The target was a YopX domain-containing protein from Streptococcus, of which the sequence shown may be a single domain. Its site consisted mainly of loops bearing acidic and aromatic side chains, and it faced helices 1 and 3 of an 83-residue minibinder. All structures and binding changes described here were computed predictions, not measurements.

Target sequence: MEIQSKIEAINNTDYWDAQILDIRANYLGDEITVYIECFDLEEREIYCWELKYLRCAKVSYETDAGHLVYKGDQKVLWRHEDVKNLRDGQLYGYAGHTITLTKYDEFLIRCKLVLSLISMDIICQDIEVSKVLIADQHFFWDEDR

Starting binder: GYEGMSESELRQHKYDAVIEVKAIDKSDLSAKEKAEALEDVKDRVIEMIEAAYALPDVPEHFLEDLKIFLERIEDRIEDYENQ

Predicted structure:
Amino acid sequence: MEIQSKIEAINNTDYWDAQILDIRANYLGDEITVYIECFDLEEREIYCWELKYLRCAKVSYETDAGHLVYKGDQKVLWRHEDVKNLRDGQLYGYAGHTITLTKYDEFLIRCKLVLSLISMDIICQDIEVSKVLIADQHFFWDEDR
Amino acid sequence: GYEGMSESELRQHKYDAVIEVKAIDKSDLSAKEKAEALEDVKDRVIEMIEAAYALPDVPEHFLEDLKIFLERIEDRIEDYENQ
């Protein structure tokens, strides 16, 4: 019942093949957030989806960020600075594949995320799905620091 | 075609195709019309995969992303054809 409404909220983001904008861990991992491109045509450049995992009991995070990309004729290690044009879809390449949510026990839920180059397994008390302003998130690819 | 394109150019075309699929899904087209429009996108993604295989050092994750996208398009076509 409650988990079913959370499953529906996740599916409503239309995360399939959407770009993953960032993943953050806050409060020493008590909260995890995953930001997903919003494909609502009227809102796409203004809003994104925030999947906020609350009161995380366990977090497993695996990434192969050591992949190589071409810069000219030279094959070099991918770096976060290569994601300067994420809104144009260039060079980032991380896409949503599957996000599954199941009940873990009486009080906890388990969310498994399979993304390009990233897999996560999160056991937490709750997930909040919301639209948030891209401008408020200060994404590493959206600001020059 | 997509023959001779760089990985970066193919990634852009894949992204444009993703946008197109989502626009088809949300359109006012009939289920039959949506399936037909998705068949056109499917054919282009197959060509992108062929072009990606021709690249000397294409990342395996990009090939996998393309294949998963293709499978999703195929599933969407089947779903619309069964409506």

Each step was compared with the parent, the best design up to that point. Target residues are identified as such; all others belong to the binder.

## Step 1: Positions 12 and 15

The edits p.Gln12Arg and p.Tyr15His lay in helix 1. Gln12 grazed target residues 88–90, while Tyr15 packed against target Gln19 and Glu37, hydrogen-bonding to the latter. Predicted binding went up, and the variant became the parent.

Arg12 remained peripheral, and His15 preserved the tyrosine's contacts with a smaller ring. Elsewhere, Ile19 reached target Arg44 and Lys26 formed a salt bridge with target Asp40. Helix 1 may have seated better, though neither edit could be credited alone.

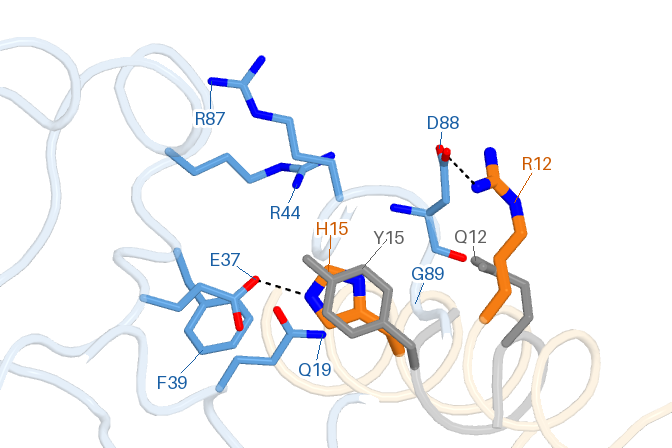
Edits p.Tyr15His and p.Gln12Arg near target Gln19, Glu37 and Asp88, with old side chains gray, new ones orange and target residues blue. Only one of the repeated predictions is pictured each time, with dashes for its possible hydrogen bonds; the text counts only contacts that most of the models share.

## Step 2: Positions 18, 19 and 72

This step combined p.Val18Tyr, p.Ile19Tyr and p.Arg72Asn. Val18 lay against target Asp17 and Phe39, and Ile19 against target Phe39 and Arg44. Arg72, in helix 3, rested on target Trp16 and paired with target Asp17. The likely result was a large loss of affinity.

No reliable complex emerged. The tyrosines may have crowded target Phe39, and asparagine could not replace the salt bridge.

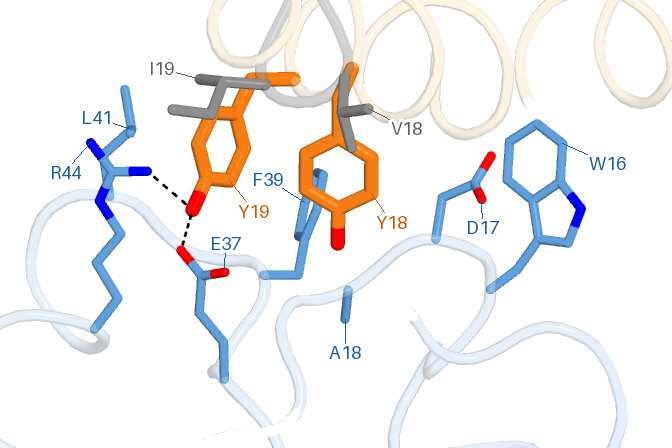
Edits p.Ile19Tyr and p.Val18Tyr beside target Asp17, Phe39 and Arg44.

## Step 3: Positions 8, 26 and 65

The edits were p.Ser8Leu, p.Lys26Trp and p.Asp65Ser. Ser8 brushed target Gly89 and Gln90, Lys26 paired with target Asp40, and Asp65 in helix 3 hydrogen-bonded to target His97 and Ser116. The variant lost much of its predicted affinity.

Its placement was uncertain, plausibly because both contacting helices had given up a charged anchor.

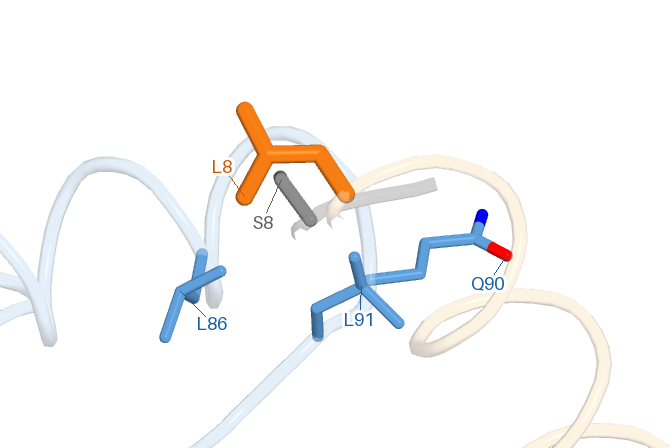
Edit p.Ser8Leu near target Leu86, Gln90 and Leu91.

## Step 4: Positions 18 and 22

Here p.Val18His accompanied p.Lys22Ala. Both original residues touched target Phe39. Lys22 also formed a salt bridge with target Asp14 and hydrogen-bonded to the backbone of target Asp14 and Trp16. The prediction put binding sharply down.

The binder could not be positioned with confidence. Alanine lacks lysine's reach and charge, and histidine may have fitted poorly in valine's place.

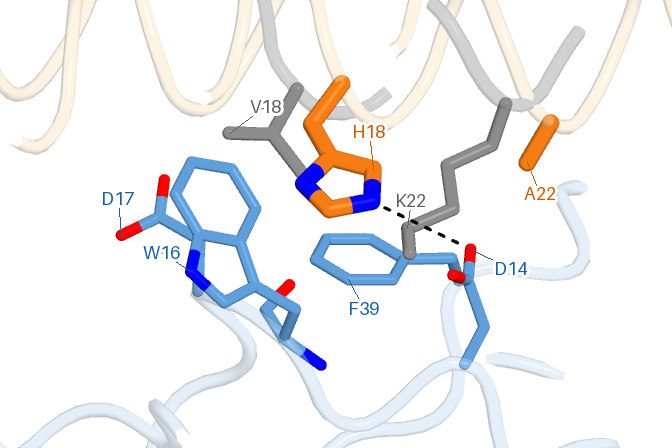
Edits p.Val18His and p.Lys22Ala with target Asp14, Trp16, Asp17 and Phe39.

## Step 5: Positions 15, 19 and 22

The edits p.His15Arg, p.Ile19Val and p.Lys22Arg altered the helix 1 face, whose partners included target Glu37, Phe39 and Asp14. Swapped into the parent, they severely impaired modelled binding.

Arg15 paired with target Glu37 but approached the like-charged target Arg44, while Val19 retained only target Phe39. Arg22 kept the backbone hydrogen bonds without the salt bridge, and Lys26 lost its bridge too. Poorer charge matching probably contributed.

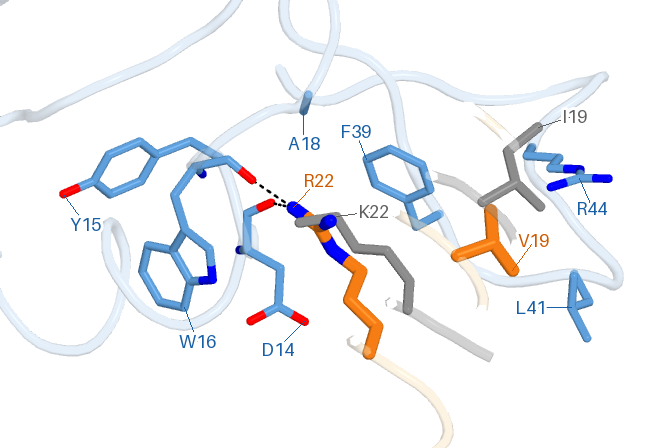
Edits p.Lys22Arg and p.Ile19Val near target Asp14, Trp16, Phe39 and Arg44.

## Step 6: Positions 22 and 57

This step paired p.Lys22Arg with p.Asp57Asn. Lys22 was anchored at target Asp14; Asp57, in the loop before helix 3, contacted target Tyr70 and formed a salt bridge with target Lys75. Owing to these edits, the predicted complex weakened.

Asn57 stayed on target Tyr70 and hydrogen-bonded to the target Gly72 backbone, but the salt bridges from positions 22, 26 and 57 disappeared. Arginine's broad tip apparently could not reproduce lysine's geometry.

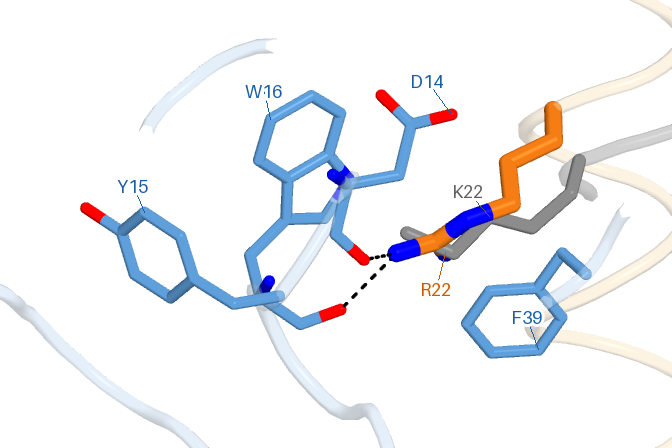
Edit p.Lys22Arg with target Asp14, Trp16 and Phe39.

## Step 7: Positions 57, 68 and 72

The edits were p.Asp57Ser, p.Ile68Val and p.Arg72Tyr. The original residues engaged target Tyr70 and Lys75, target His97, and target Trp16 and Asp17, respectively. Computed binding fell steeply.

Ser57 made no lasting contact, Val68 only skimmed target Trp16, and Tyr72 lay on that ring without a salt bridge. Asp65 lost its hydrogen bonds. New bridges from Lys14 and Lys26 apparently could not offset the loosening of helix 3.

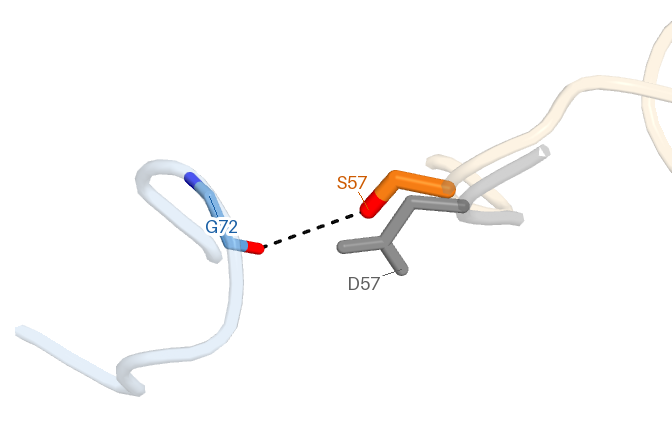
Edit p.Asp57Ser near target Gly72, with the old binder laid onto the new pose.

## Step 8: Positions 15, 56 and 72

This variant carried p.His15Asn, p.Pro56Lys and p.Arg72Pro. His15 bonded to target Glu37, Pro56 lightly touched target Tyr70, and Arg72 paired with target Asp17. The prediction pointed to a major loss of affinity.

No dependable arrangement was found. Proline removed the charge at position 72 and probably disrupted helix 3, although the other edits may have contributed.

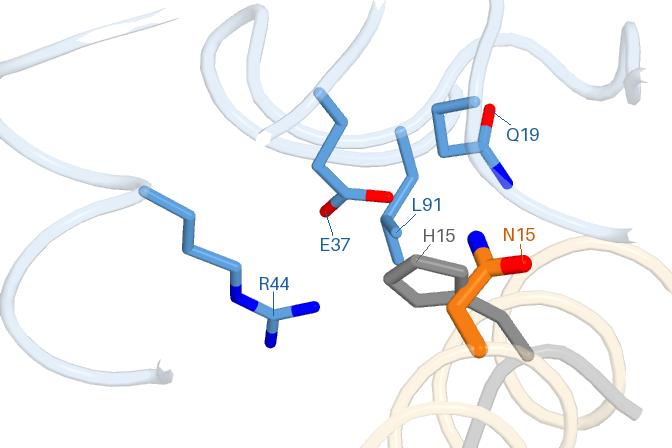
Edit p.His15Asn near target Gln19, Glu37 and Arg44.

## Step 9: Positions 22, 57 and 69

The edits p.Lys22Ala, p.Asp57Ser and p.Phe69Ile replaced residues contacting target Asp14, Lys75 and Asp17, respectively. The variant was expected to lose substantial affinity.

Its binding mode was unresolved, as with Ala22 in step 4. Removing two salt bridges together offered a plausible explanation.

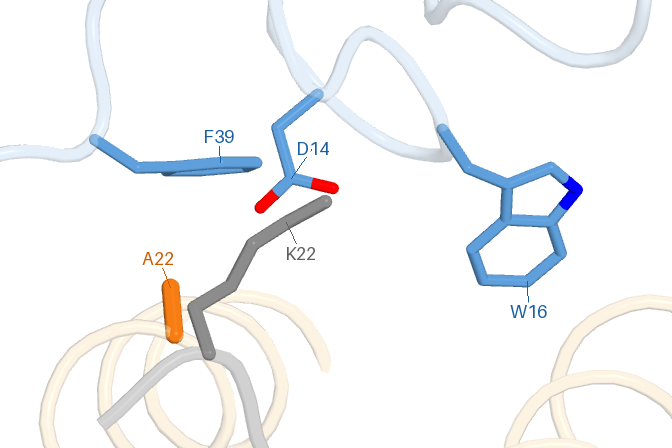
Edit p.Lys22Ala with target Asp14, Trp16 and Phe39.

## Step 10: Positions 19, 25 and 60

This step introduced p.Ile19Val, p.Asp25Asn and p.Glu60Gln. Ile19 lay against target Phe39 and Arg44; neither Asp25 in helix 1 nor Glu60 in helix 3 touched the target consistently. The computed verdict was that binding was up, and this variant became the parent.

Val19 kept both partners, and Asn25 still made no stable contact. Gln60 packed against target Leu68, with a hydrogen bond between their backbones. Arg11 reached target Leu86, while Pro59 and His61 met target Trp78. Removing two negative charges may have eased the approach to an acidic target, but no edit was tested alone.

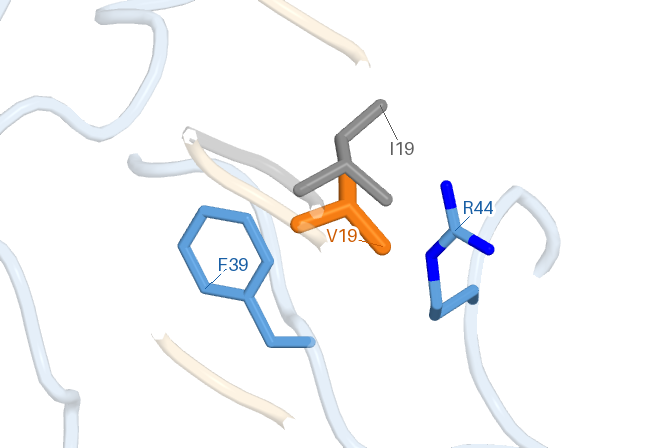
Edit p.Ile19Val against target Phe39 and Arg44.

## Step 11: Positions 12 and 22

The edits were p.Arg12Tyr and p.Lys22Arg. Arg12 skirted target Asp88, Gly89 and Leu91, while Lys22 still held target Asp14 and Trp16. In the new parent, these changes greatly impaired predicted binding.

The complex was too uncertain to interpret. Every Arg22 variant had fared worse, suggesting that positive charge alone was insufficient there.

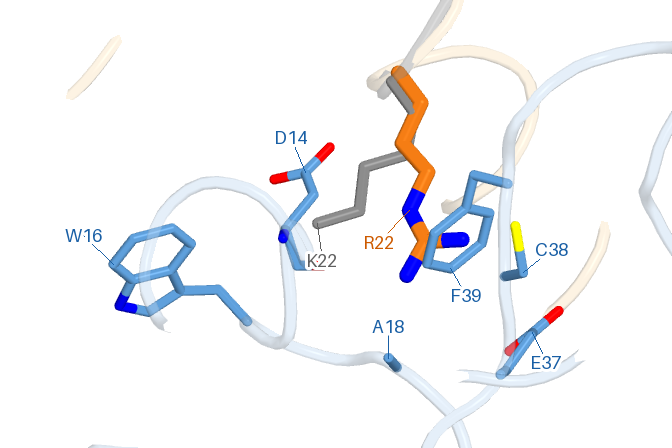
Edit p.Lys22Arg near target Asp14, Trp16 and Phe39, with the variant laid onto the parent's pose.

## Step 12: Positions 22 and 57

The edits p.Lys22Leu and p.Asp57Leu replaced the partner of target Asp14 and a loop residue that now touched target Tyr70 and Lys71 and bonded to the target Gly72 backbone. With these edits, the modelled complex weakened greatly.

No credible docking resulted. Leucine offers packing but no side-chain hydrogen bonds, which probably suited these polar sites poorly.

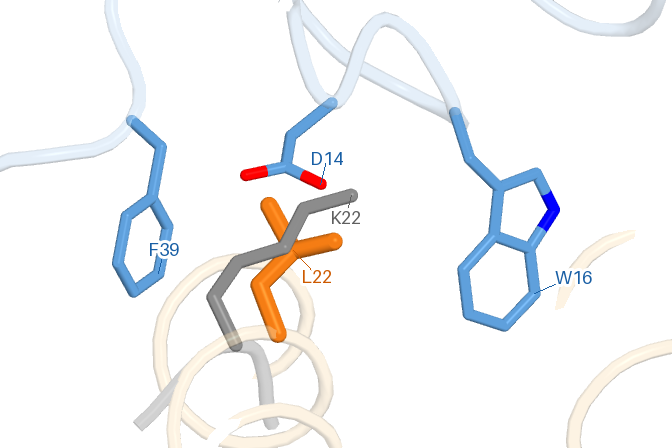
Edit p.Lys22Leu with target Asp14, Trp16 and Phe39.

## Step 13: Positions 15 and 61

Here p.His15Tyr restored the starting residue alongside p.His61Phe. His15 contacted target Glu37 and Leu91, and His61 packed against target Trp78 and Leu117. Predicted binding dropped sharply.

The binder found no well-defined position. Since Tyr15 had docked in the starting design, suspicion fell on Phe61, although the tighter interface might no longer have accommodated tyrosine.

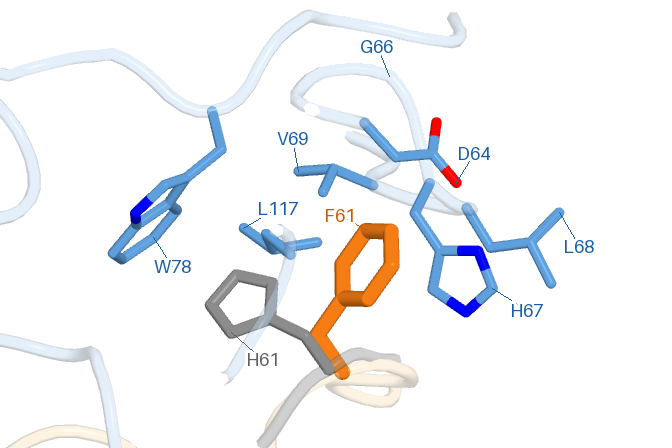
Edit p.His61Phe near target His67, Trp78 and Leu117, with the variant laid onto the parent's pose.

## Step 14: Positions 26 and 72

The edits p.Lys26Met and p.Arg72Thr replaced the salt-bridge partners of target Asp40 and Asp17. The computed reading was a large loss of affinity.

Met26 lost contact, and Thr72 retained only target Trp16. The binder shifted, bringing Lys14 to target Asp17 but giving up packing on target Leu86 and Trp78. The original bridges probably helped set its orientation.

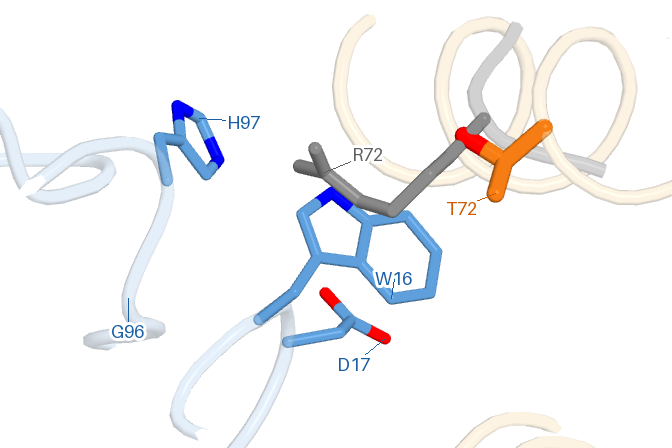
Edit p.Arg72Thr near target Trp16, Asp17 and His97.

## Step 15: Positions 57, 65 and 68

This step combined p.Asp57Asn, p.Asp65Asn and p.Ile68Val. Asp57 met the target's Tyr70 loop, Asp65 bonded to target His97 and Ser116, and Ile68 leaned on target His97. The variant's predicted affinity was far lower.

Asn57 kept target Tyr70, but the binder slid: Asn65 bonded to target Asp17 and Val68 moved to target Trp16. Asp65's carboxylate may have been needed to hold helix 3 in register.

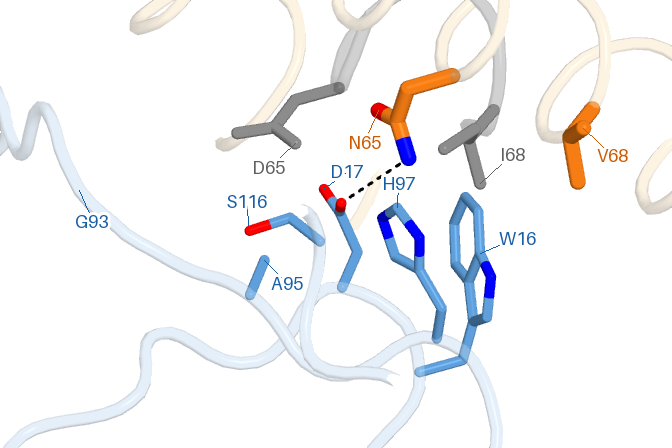
Edits p.Asp65Asn and p.Ile68Val near target Trp16, Asp17, His97 and Ser116.

## Step 16: Positions 48, 61 and 68

The edits were p.Met48Tyr, p.His61Phe and p.Ile68Glu. Met48, in helix 2, had no persistent target contact; His61 touched target Trp78 and Leu117, and Ile68 touched target His97. The model placed binding far down.

Placement was again unreliable with Phe61. Glutamate may also have been a poor substitute for isoleucine's nonpolar packing.

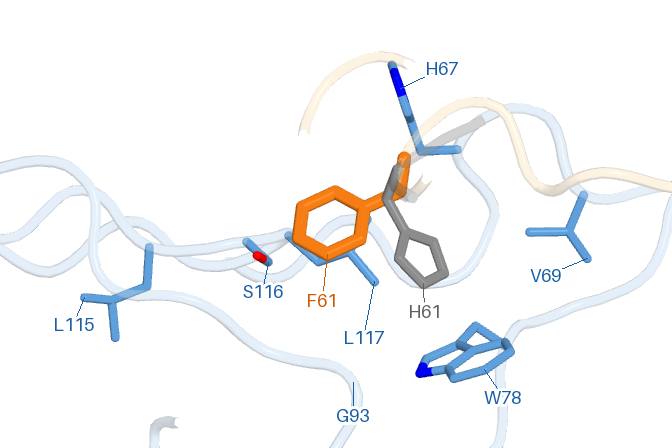
Edit p.His61Phe near target Val69, Trp78 and Leu117, with the variant laid onto the parent's pose.

## Step 17: Positions 57 and 68

The edits p.Asp57Gln and p.Ile68Val changed residues contacting target residues 70–72 and His97. Introduced into the parent, they impaired predicted binding.

Gln57 retained target Tyr70 and Gly72, and Val68 retained target His97, but contact with target Lys71 was lost and Pro59 left target Trp78. A poorer loop fit was plausible, though these modest changes did not fully explain the result.

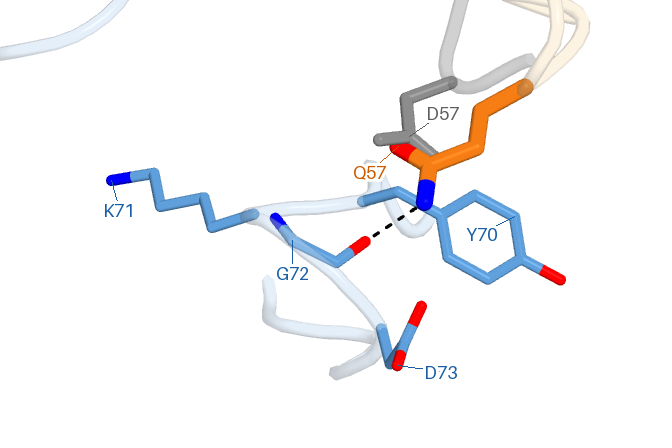
Edit p.Asp57Gln beside target Tyr70, Lys71 and Gly72.

## The resulting interface

The best design came from step 10 and carried p.Gln12Arg, p.Tyr15His, p.Ile19Val, p.Asp25Asn and p.Glu60Gln. Its interface was confidently modelled, and its predicted binding far exceeded that of the start.

Final binder: GYEGMSESELRRHKHDAVVEVKAINKSDLSAKEKAEALEDVKDRVIEMIEAAYALPDVPQHFLEDLKIFLERIEDRIEDYENQ

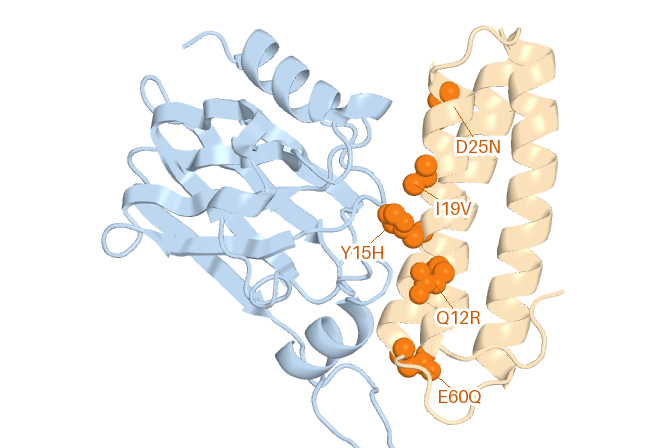
The final complex, with the target pale blue, the binder pale orange and side chains differing from the start as orange spheres.

Because edits came in groups, the preferences at individual positions remained inferences. On helix 1, the predictions favored lysine at 22 for target Asp14 and the nearby backbone, lysine at 26 for target Asp40, histidine at 15 for target Glu37, and compact aliphatic residues at 18 and 19 against target Phe39.

In the loop and helix 3, they favored Asp57 beside target Tyr70, Pro59 and His61 against target Trp78, Asp65 for target His97 and Ser116, Ile68 on target His97, and Arg72 across target Trp16 and Asp17. Neutral amides at 25 and 60 accompanied a predicted gain. The predictions argued against bulky rings at 18 and 19, phenylalanine at 61, removing the charged anchors, and replacing Lys22, even with arginine.